# Mutating a minibinder against a halobacterial Nudix hydrolase

The target was a Nudix hydrolase domain-containing protein from Halobacteria.

Target sequence: MRDEDVTYVKKSCAYITRNDTELLVFEGPGHAGYQVPKGTVEAGEDPREALFREVIEESGLATFQGVRHLTTDVWRRREARRYVRNFYHVPVHEHRDAWTHTVTGEGAEVGAEFDYRWLDLANADAAAFALDLDDYLHTIPRGRDRPASTAPLAVSD

Starting binder: GVAILEFEFESEDGEPIELAVGLRPVEDPEIDRYILEKVAAILRRNLDEEEAEEAFRIVEEAVERYRRR

In silico complex, binder last:
Amino acid sequence: MRDEDVTYVKKSCAYITRNDTELLVFEGPGHAGYQVPKGTVEAGEDPREALFREVIEESGLATFQGVRHLTTDVWRRREARRYVRNFYHVPVHEHRDAWTHTVTGEGAEVGAEFDYRWLDLANADAAAFALDLDDYLHTIPRGRDRPASTAPLAVSD
Amino acid sequence: GVAILEFEFESEDGEPIELAVGLRPVEDPEIDRYILEKVAAILRRNLDEEEAEEAFRIVEEAVERYRRR
């Protein structure tokens, strides 16, 4: 397949954490396995702007302790459509252990119910994720106890 | 659309405290209160009492300014 026949779609994906130890995941209609908030970068938006919007629309979270880009990849290269996925780390302060959020905004998923819960990052390998959304969990910082002399967590590529 | 207000404060040990809040264009006082309660909790965990109160006033004033637009 020639490159001119392939459509590239930019996505932003959120690894939302609390207490540096737990990852926010959801289950919703359409896919078996855990997902993380994600969505298409719209015209006139950069991937960071899309990240904030998608997290608010899909989870209802509205207070964030930072947003850090982790990596960007190209997913599903063998099809006529490829996704340029921008993964971000988003620490939050959230006391709810679980909730159901009805997706807001515009798009195909509006009105869908997403059931949120937390996974322990130390055990995330045992969980089944949809859409290869766990590909970069290993890049999430694991808290303040990491030695300063380790390789710094650089903006990924 | 949603507006994102972003802030940076310095912790007691000199590390940056990054904070962002998302505000919907239609004001809902209960949602805004919940957002500010989370902001206060974050600031109190990372700043001494006097600094946390000052930082909170900065965020609260920015939210109020957005709502007056």

All structures and effects on binding described here were computed, and none has been tested experimentally.

## The second strand and its neighbors

Binding with Leu19Ala/Ala20Ile was predicted to worsen sharply. In the binder's second strand, Ala20 had rested against target Phe52 and Phe64 and shared a backbone hydrogen bond with Phe64, while Leu19 only grazed the target. The mutant could not be placed reliably. A branched isoleucine may have crowded the strand pairing, although shortening Leu19 could also have weakened the binder's fold.

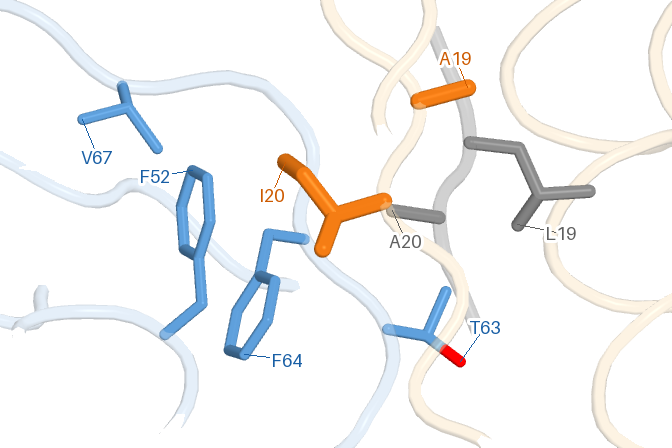
Leu19Ala/Ala20Ile near target Phe52, Thr63, Phe64 and Val67, with old side chains in gray, new ones in orange and target residues in blue. Dashes in these pictures mark polar contacts in a single prediction; the discussion ignores those that don't recur across predictions.

For the Ile42Thr/Arg45Leu mutant, modeled binding deteriorated greatly, and no dependable complex emerged. On the binder's first helix, Ile42 had lain against target Gln65 and His93, and Arg45 had hydrogen-bonded to His93. The smaller, more polar threonine perhaps covered this patch poorly, and leucine could not supply the hydrogen bond.

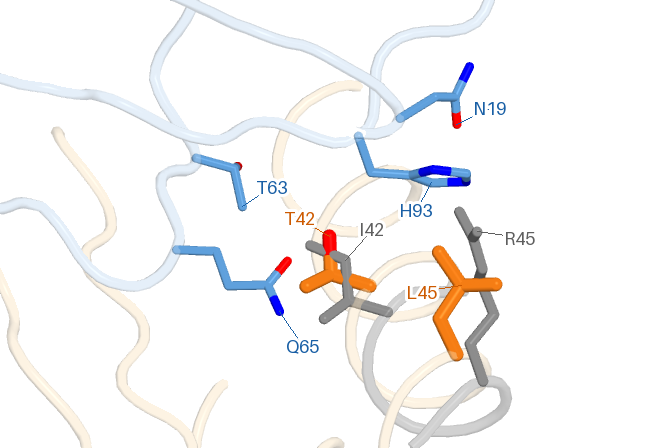
Ile42Thr/Arg45Leu near target Thr63, Gln65 and His93.

The Glu18Arg/Lys38Glu mutant was computed to be a far weaker binder than the parent, with no clear docking position. Binder Lys38 had touched target Thr63, hydrogen-bonded to the His93 backbone and formed a salt bridge with Glu94. Glutamate there would plausibly repel Glu94, while the other charge reversal affected a strand residue that only brushed the target.

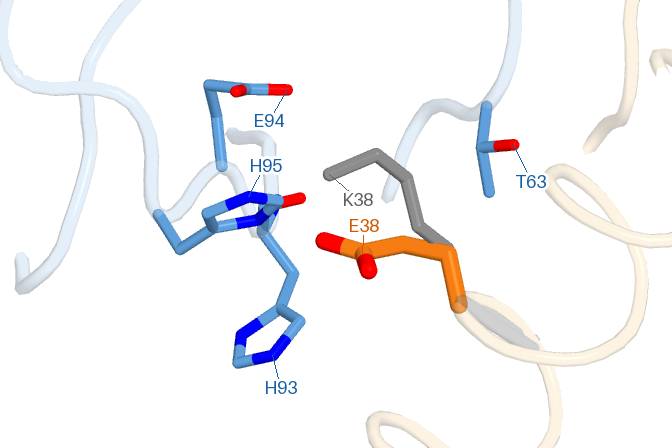
Lys38Glu, laid onto the parent's pose, near target Thr63, His93 and Glu94.

One would have expected Glu8Pro/Glu37Ser to bind much more weakly than the parent. The model found no convincing complex, yet neither binder glutamate had made a steady contact, so the contacts offered no explanation. Proline, lacking a backbone amide hydrogen, may have disturbed the first strand.

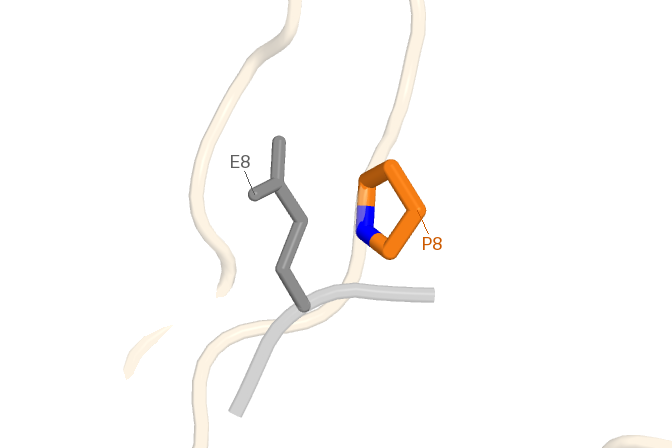
Glu8Pro, laid onto the parent's pose, with no target residue close enough to draw.

## The helix and the adjoining strands

Binding with Val21Ala/Tyr34Asn was predicted to hold, and the parent was kept. Binder Val21 had skimmed target Ala62 and Thr63, and Tyr34 the loop from Glu94 to Arg96; the replacements touched even less. Elsewhere, binder Glu18 gained a salt bridge to target Arg68 and Arg45 let go of target His93, changes that may have offset each other.

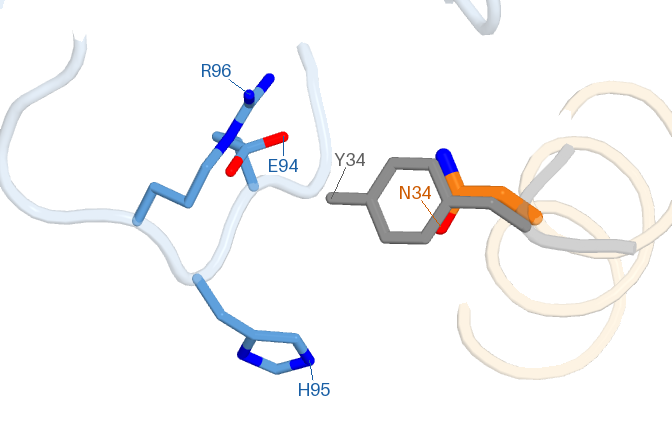
Tyr34Asn near target Glu94, His95 and Arg96.

For Val2Ile/Tyr34Lys/Lys38Asn, modeled binding improved, and this mutant became the parent. In the binder's N-terminal loop, the longer Ile2 reached target Arg53 as well as Ile56. Lys34 made no steady contact, and Asn38 still met target Thr63 but lacked the lysine's bonds to His93 and Glu94. The binder shifted, and its Glu18 paired with target Arg68. No single mutation could be credited, but the salt bridge from position 38 was evidently dispensable.

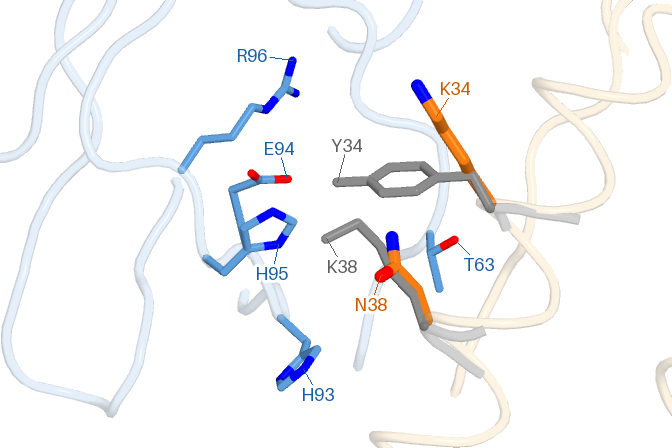
Tyr34Lys/Lys38Asn near target Thr63, His93, Glu94 and Arg96.

The Glu6Ser/Arg24Thr/Arg45Glu mutant was computed to be a weaker binder than this parent. In a shifted pose, binder Ser6 lost the first strand's salt bridge to target Arg48, and Thr24 lost a loop hydrogen bond to target Thr104. Glu45 still hydrogen-bonded to target His93 but no longer lay against it. The missing charge pair was a plausible cause, though not an isolated one.

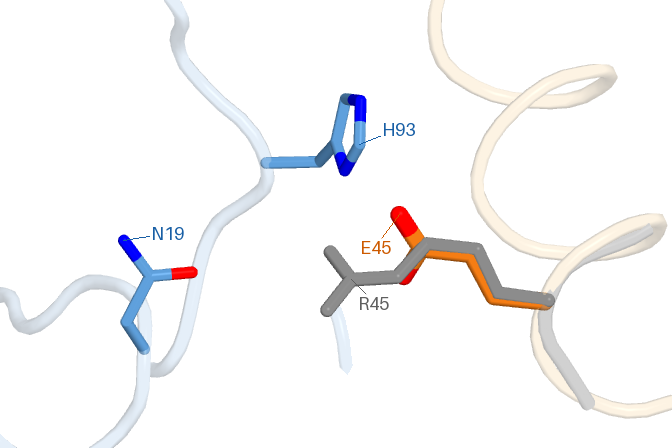
Arg45Glu near target Asn19 and His93.

One would have expected Val21Ile/Ile42His to bind far more weakly than the parent. The pose moved, and binder Ile21 settled against target Thr63. His42 added a hydrogen bond to target Gln65 but gave up the packing on His93, suggesting that a polar bond was a poor exchange for hydrophobic cover.

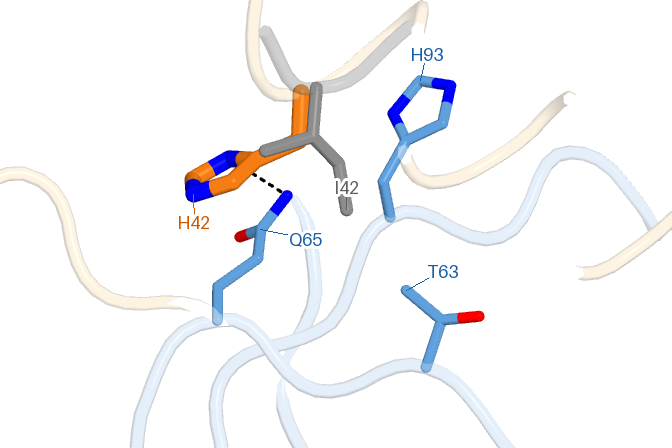
Ile42His near target Thr63, Gln65 and His93.

Binding with Gly22Tyr/Asn38Thr was predicted to worsen severely, leaving no trustworthy pose. Binder Gly22 had made a backbone hydrogen bond with target Ala62, and a tyrosine ring may have obstructed so close an approach. Threonine at binder position 38 could also have strained the helix beside target Thr63.

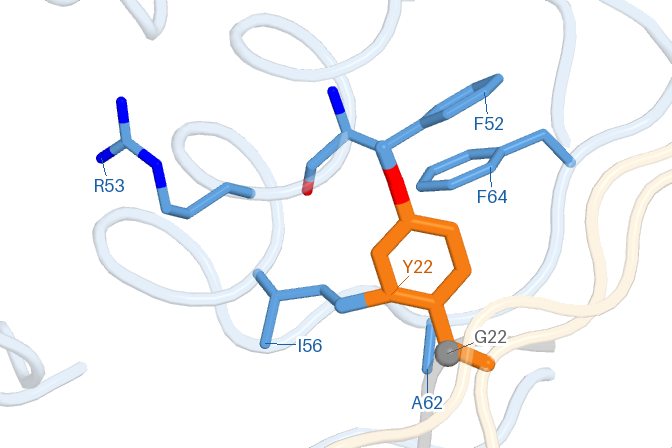
Gly22Tyr near target Phe52, Ile56, Ala62 and Phe64.

## The strands over target Phe52

For Ala20Asn/Val21Ile, modeled binding improved greatly, and the mutant replaced the parent. Binder Asn20 kept alanine's contacts with target Phe52 and Phe64, reached Val67, and hydrogen-bonded to the backbone of Gly66 and Val67. Ile21 touched the target only lightly. As the pose shifted, binder Ile2 left target Ile56 and joined Ile4 against Glu49, while binder Asn38 bonded to the target's His93 backbone. An amide can satisfy exposed backbone groups as alanine and isoleucine cannot, so Asn20 was the likelier contributor, although it was never tried alone.

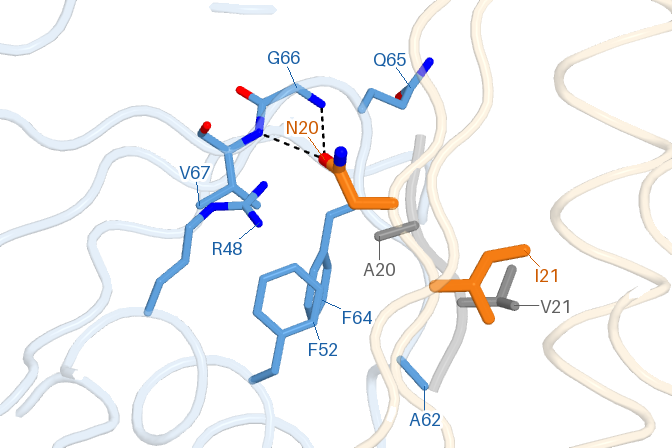
Ala20Asn/Val21Ile near target Phe52, Phe64, Gly66 and Val67.

The Ile4Leu/Glu6Asn/Asn38Phe mutant was computed to be a much weaker binder than the new parent and could not be docked with confidence. Leucine reshaped the side chain that had covered target Glu49 and Phe52, asparagine removed the charge facing target Arg48, and phenylalanine could not bond to the target's His93 backbone as Asn38 had. Any of these might have been responsible.

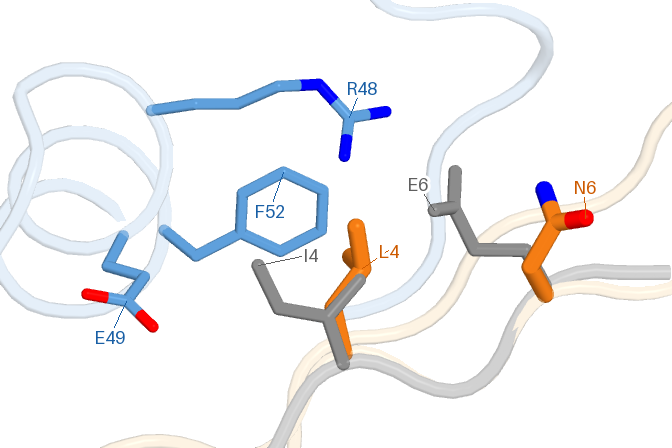
Ile4Leu/Glu6Asn, laid onto the parent's pose, near target Arg48, Glu49 and Phe52.

One would have expected Ile4Val/Asn38Thr to bind far less tightly than the parent. The binder adopted a different pose, with Val4 against target Tyr136 and Thr38 against target Thr72 and Val84. Their former partners, including target Phe52 and His93, were abandoned, suggesting that even modest changes at these positions could unsettle the original fit.

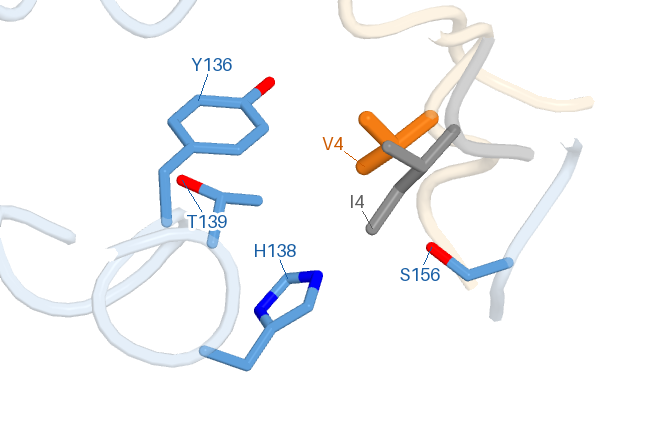
Ile4Val, with the parent laid onto the new pose, near target Tyr136, His138 and Thr139.

Binding with Ile2Phe/Glu6His was predicted to worsen drastically, and the binder's placement became uncertain. Binder Ile2 had nestled against target Glu49 and Arg53, where a rigid ring may have fitted badly. Histidine also removed the negative charge that had paired with target Arg48.

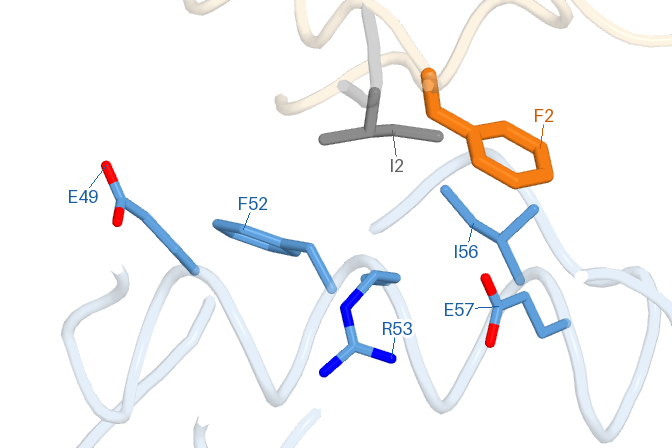
Ile2Phe near target Glu49, Phe52, Arg53 and Ile56.

## The helix and the flanking loops

For Ala41Glu/Ile42Tyr, modeled binding deteriorated greatly. Binder Ala41 had scarcely reached target His93, whereas Glu41 touched and hydrogen-bonded to both His93 and His95. Tyr42 kept isoleucine's partners, target Gln65 and His93. Farther away, binder Ile2 moved from target Glu49 to Ile56, and Asn20 lost its packing on target Val67. The local contacts did not explain the result, but the bulkier helix face may have compromised the fit elsewhere.

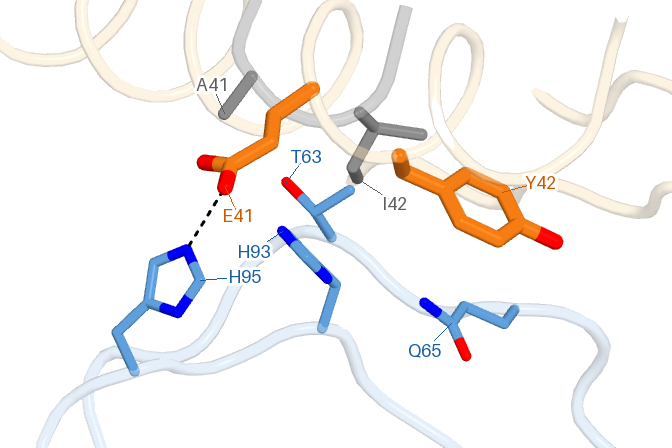
Ala41Glu/Ile42Tyr near target Gln65, His93 and His95.

The Ile2His/Gly22Tyr/Asn38Tyr mutant was computed to be a far weaker binder than the parent, without a credible pose. Rings replaced binder Ile2 beside target Glu49 and Arg53, Gly22 beside target Ala62, and Asn38 beside target Thr63 and His93. Crowding was a reasonable explanation, though it could not be assigned to one site.

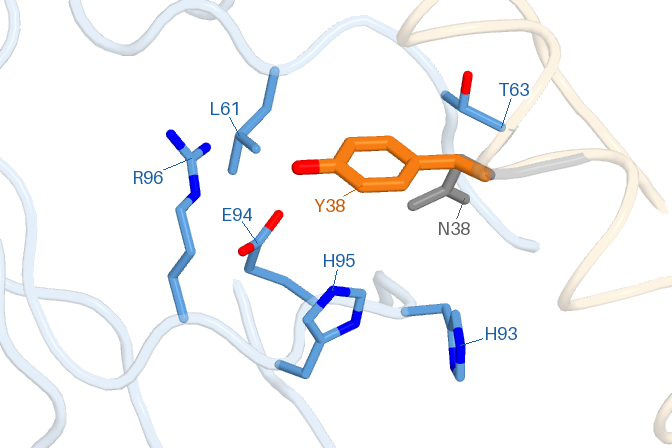
Asn38Tyr, laid onto the parent's pose, near target Thr63, His93 and Glu94.

One would have expected Arg24Leu/Arg45Pro to bind more tightly than the parent, and both mutations were retained. Binder Arg24 had touched target Ile56 and formed a salt bridge with Glu57; Leu24 instead lay against Arg53 and Ile56. Pro45 relinquished target His93, and binder Asn38 lost its bond to that residue's backbone. Meanwhile, binder Ala41 closed onto His93 and Ile2 onto target Phe52. Better nonpolar packing may have outweighed the lost polar bonds.

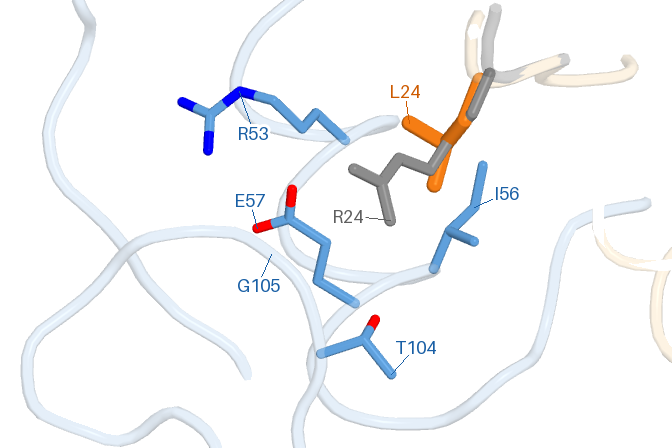
Arg24Leu near target Arg53, Ile56 and Glu57.

## The interface as a whole

The best design carried Val2Ile/Ala20Asn/Val21Ile/Arg24Leu/Tyr34Lys/Lys38Asn/Arg45Pro. Its interface was modeled with confidence, and its predicted binding was far better than that of the starting binder.

Final binder: GIAILEFEFESEDGEPIELNIGLLPVEDPEIDRKILENVAAILRPNLDEEEAEEAFRIVEEAVERYRRR

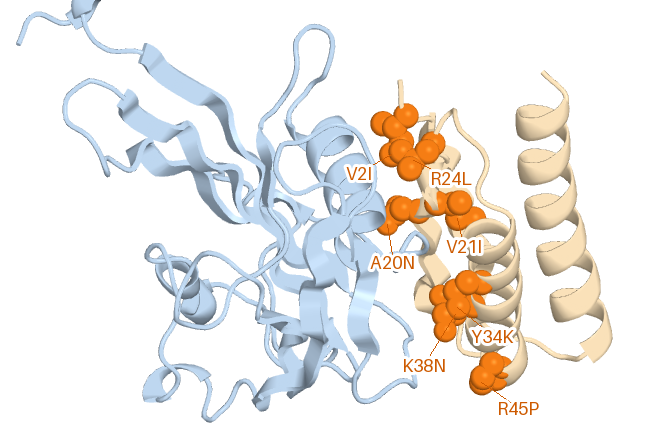
The final complex, with the target in pale blue, the binder in pale orange and the side chains that differ from the start as orange spheres.

The predictions favored a binder strand paired with target Ala62 and Phe64, with glycine at binder position 22 and asparagine at 20 to bond to the target backbone at Gly66 and Val67. Over the target helix bearing Glu49, Phe52, Arg53 and Ile56, they favored aliphatic side chains: binder Ile2, Ile4 and Leu24. Binder Glu6 and Glu18 supplied acidic partners for target Arg48 and Arg68.

On the binder's helix, the models favored compact residues, with Ile35 against target Ala62, Asn38 against Thr63, Ala41 against His93, and Ile42 against Gln65 and His93. Binder Lys34 ultimately paired with target Glu94, though close to the like-charged Arg96, and position 45 needed no target contact.

Because mutations always came in groups, the warnings were tentative. The predictions disfavored rings at binder positions 2, 22, 38 and 42, threonine or glutamate at 38, proline in the first strand, and any of the tried replacements for Ile4, Glu6 or Ile42.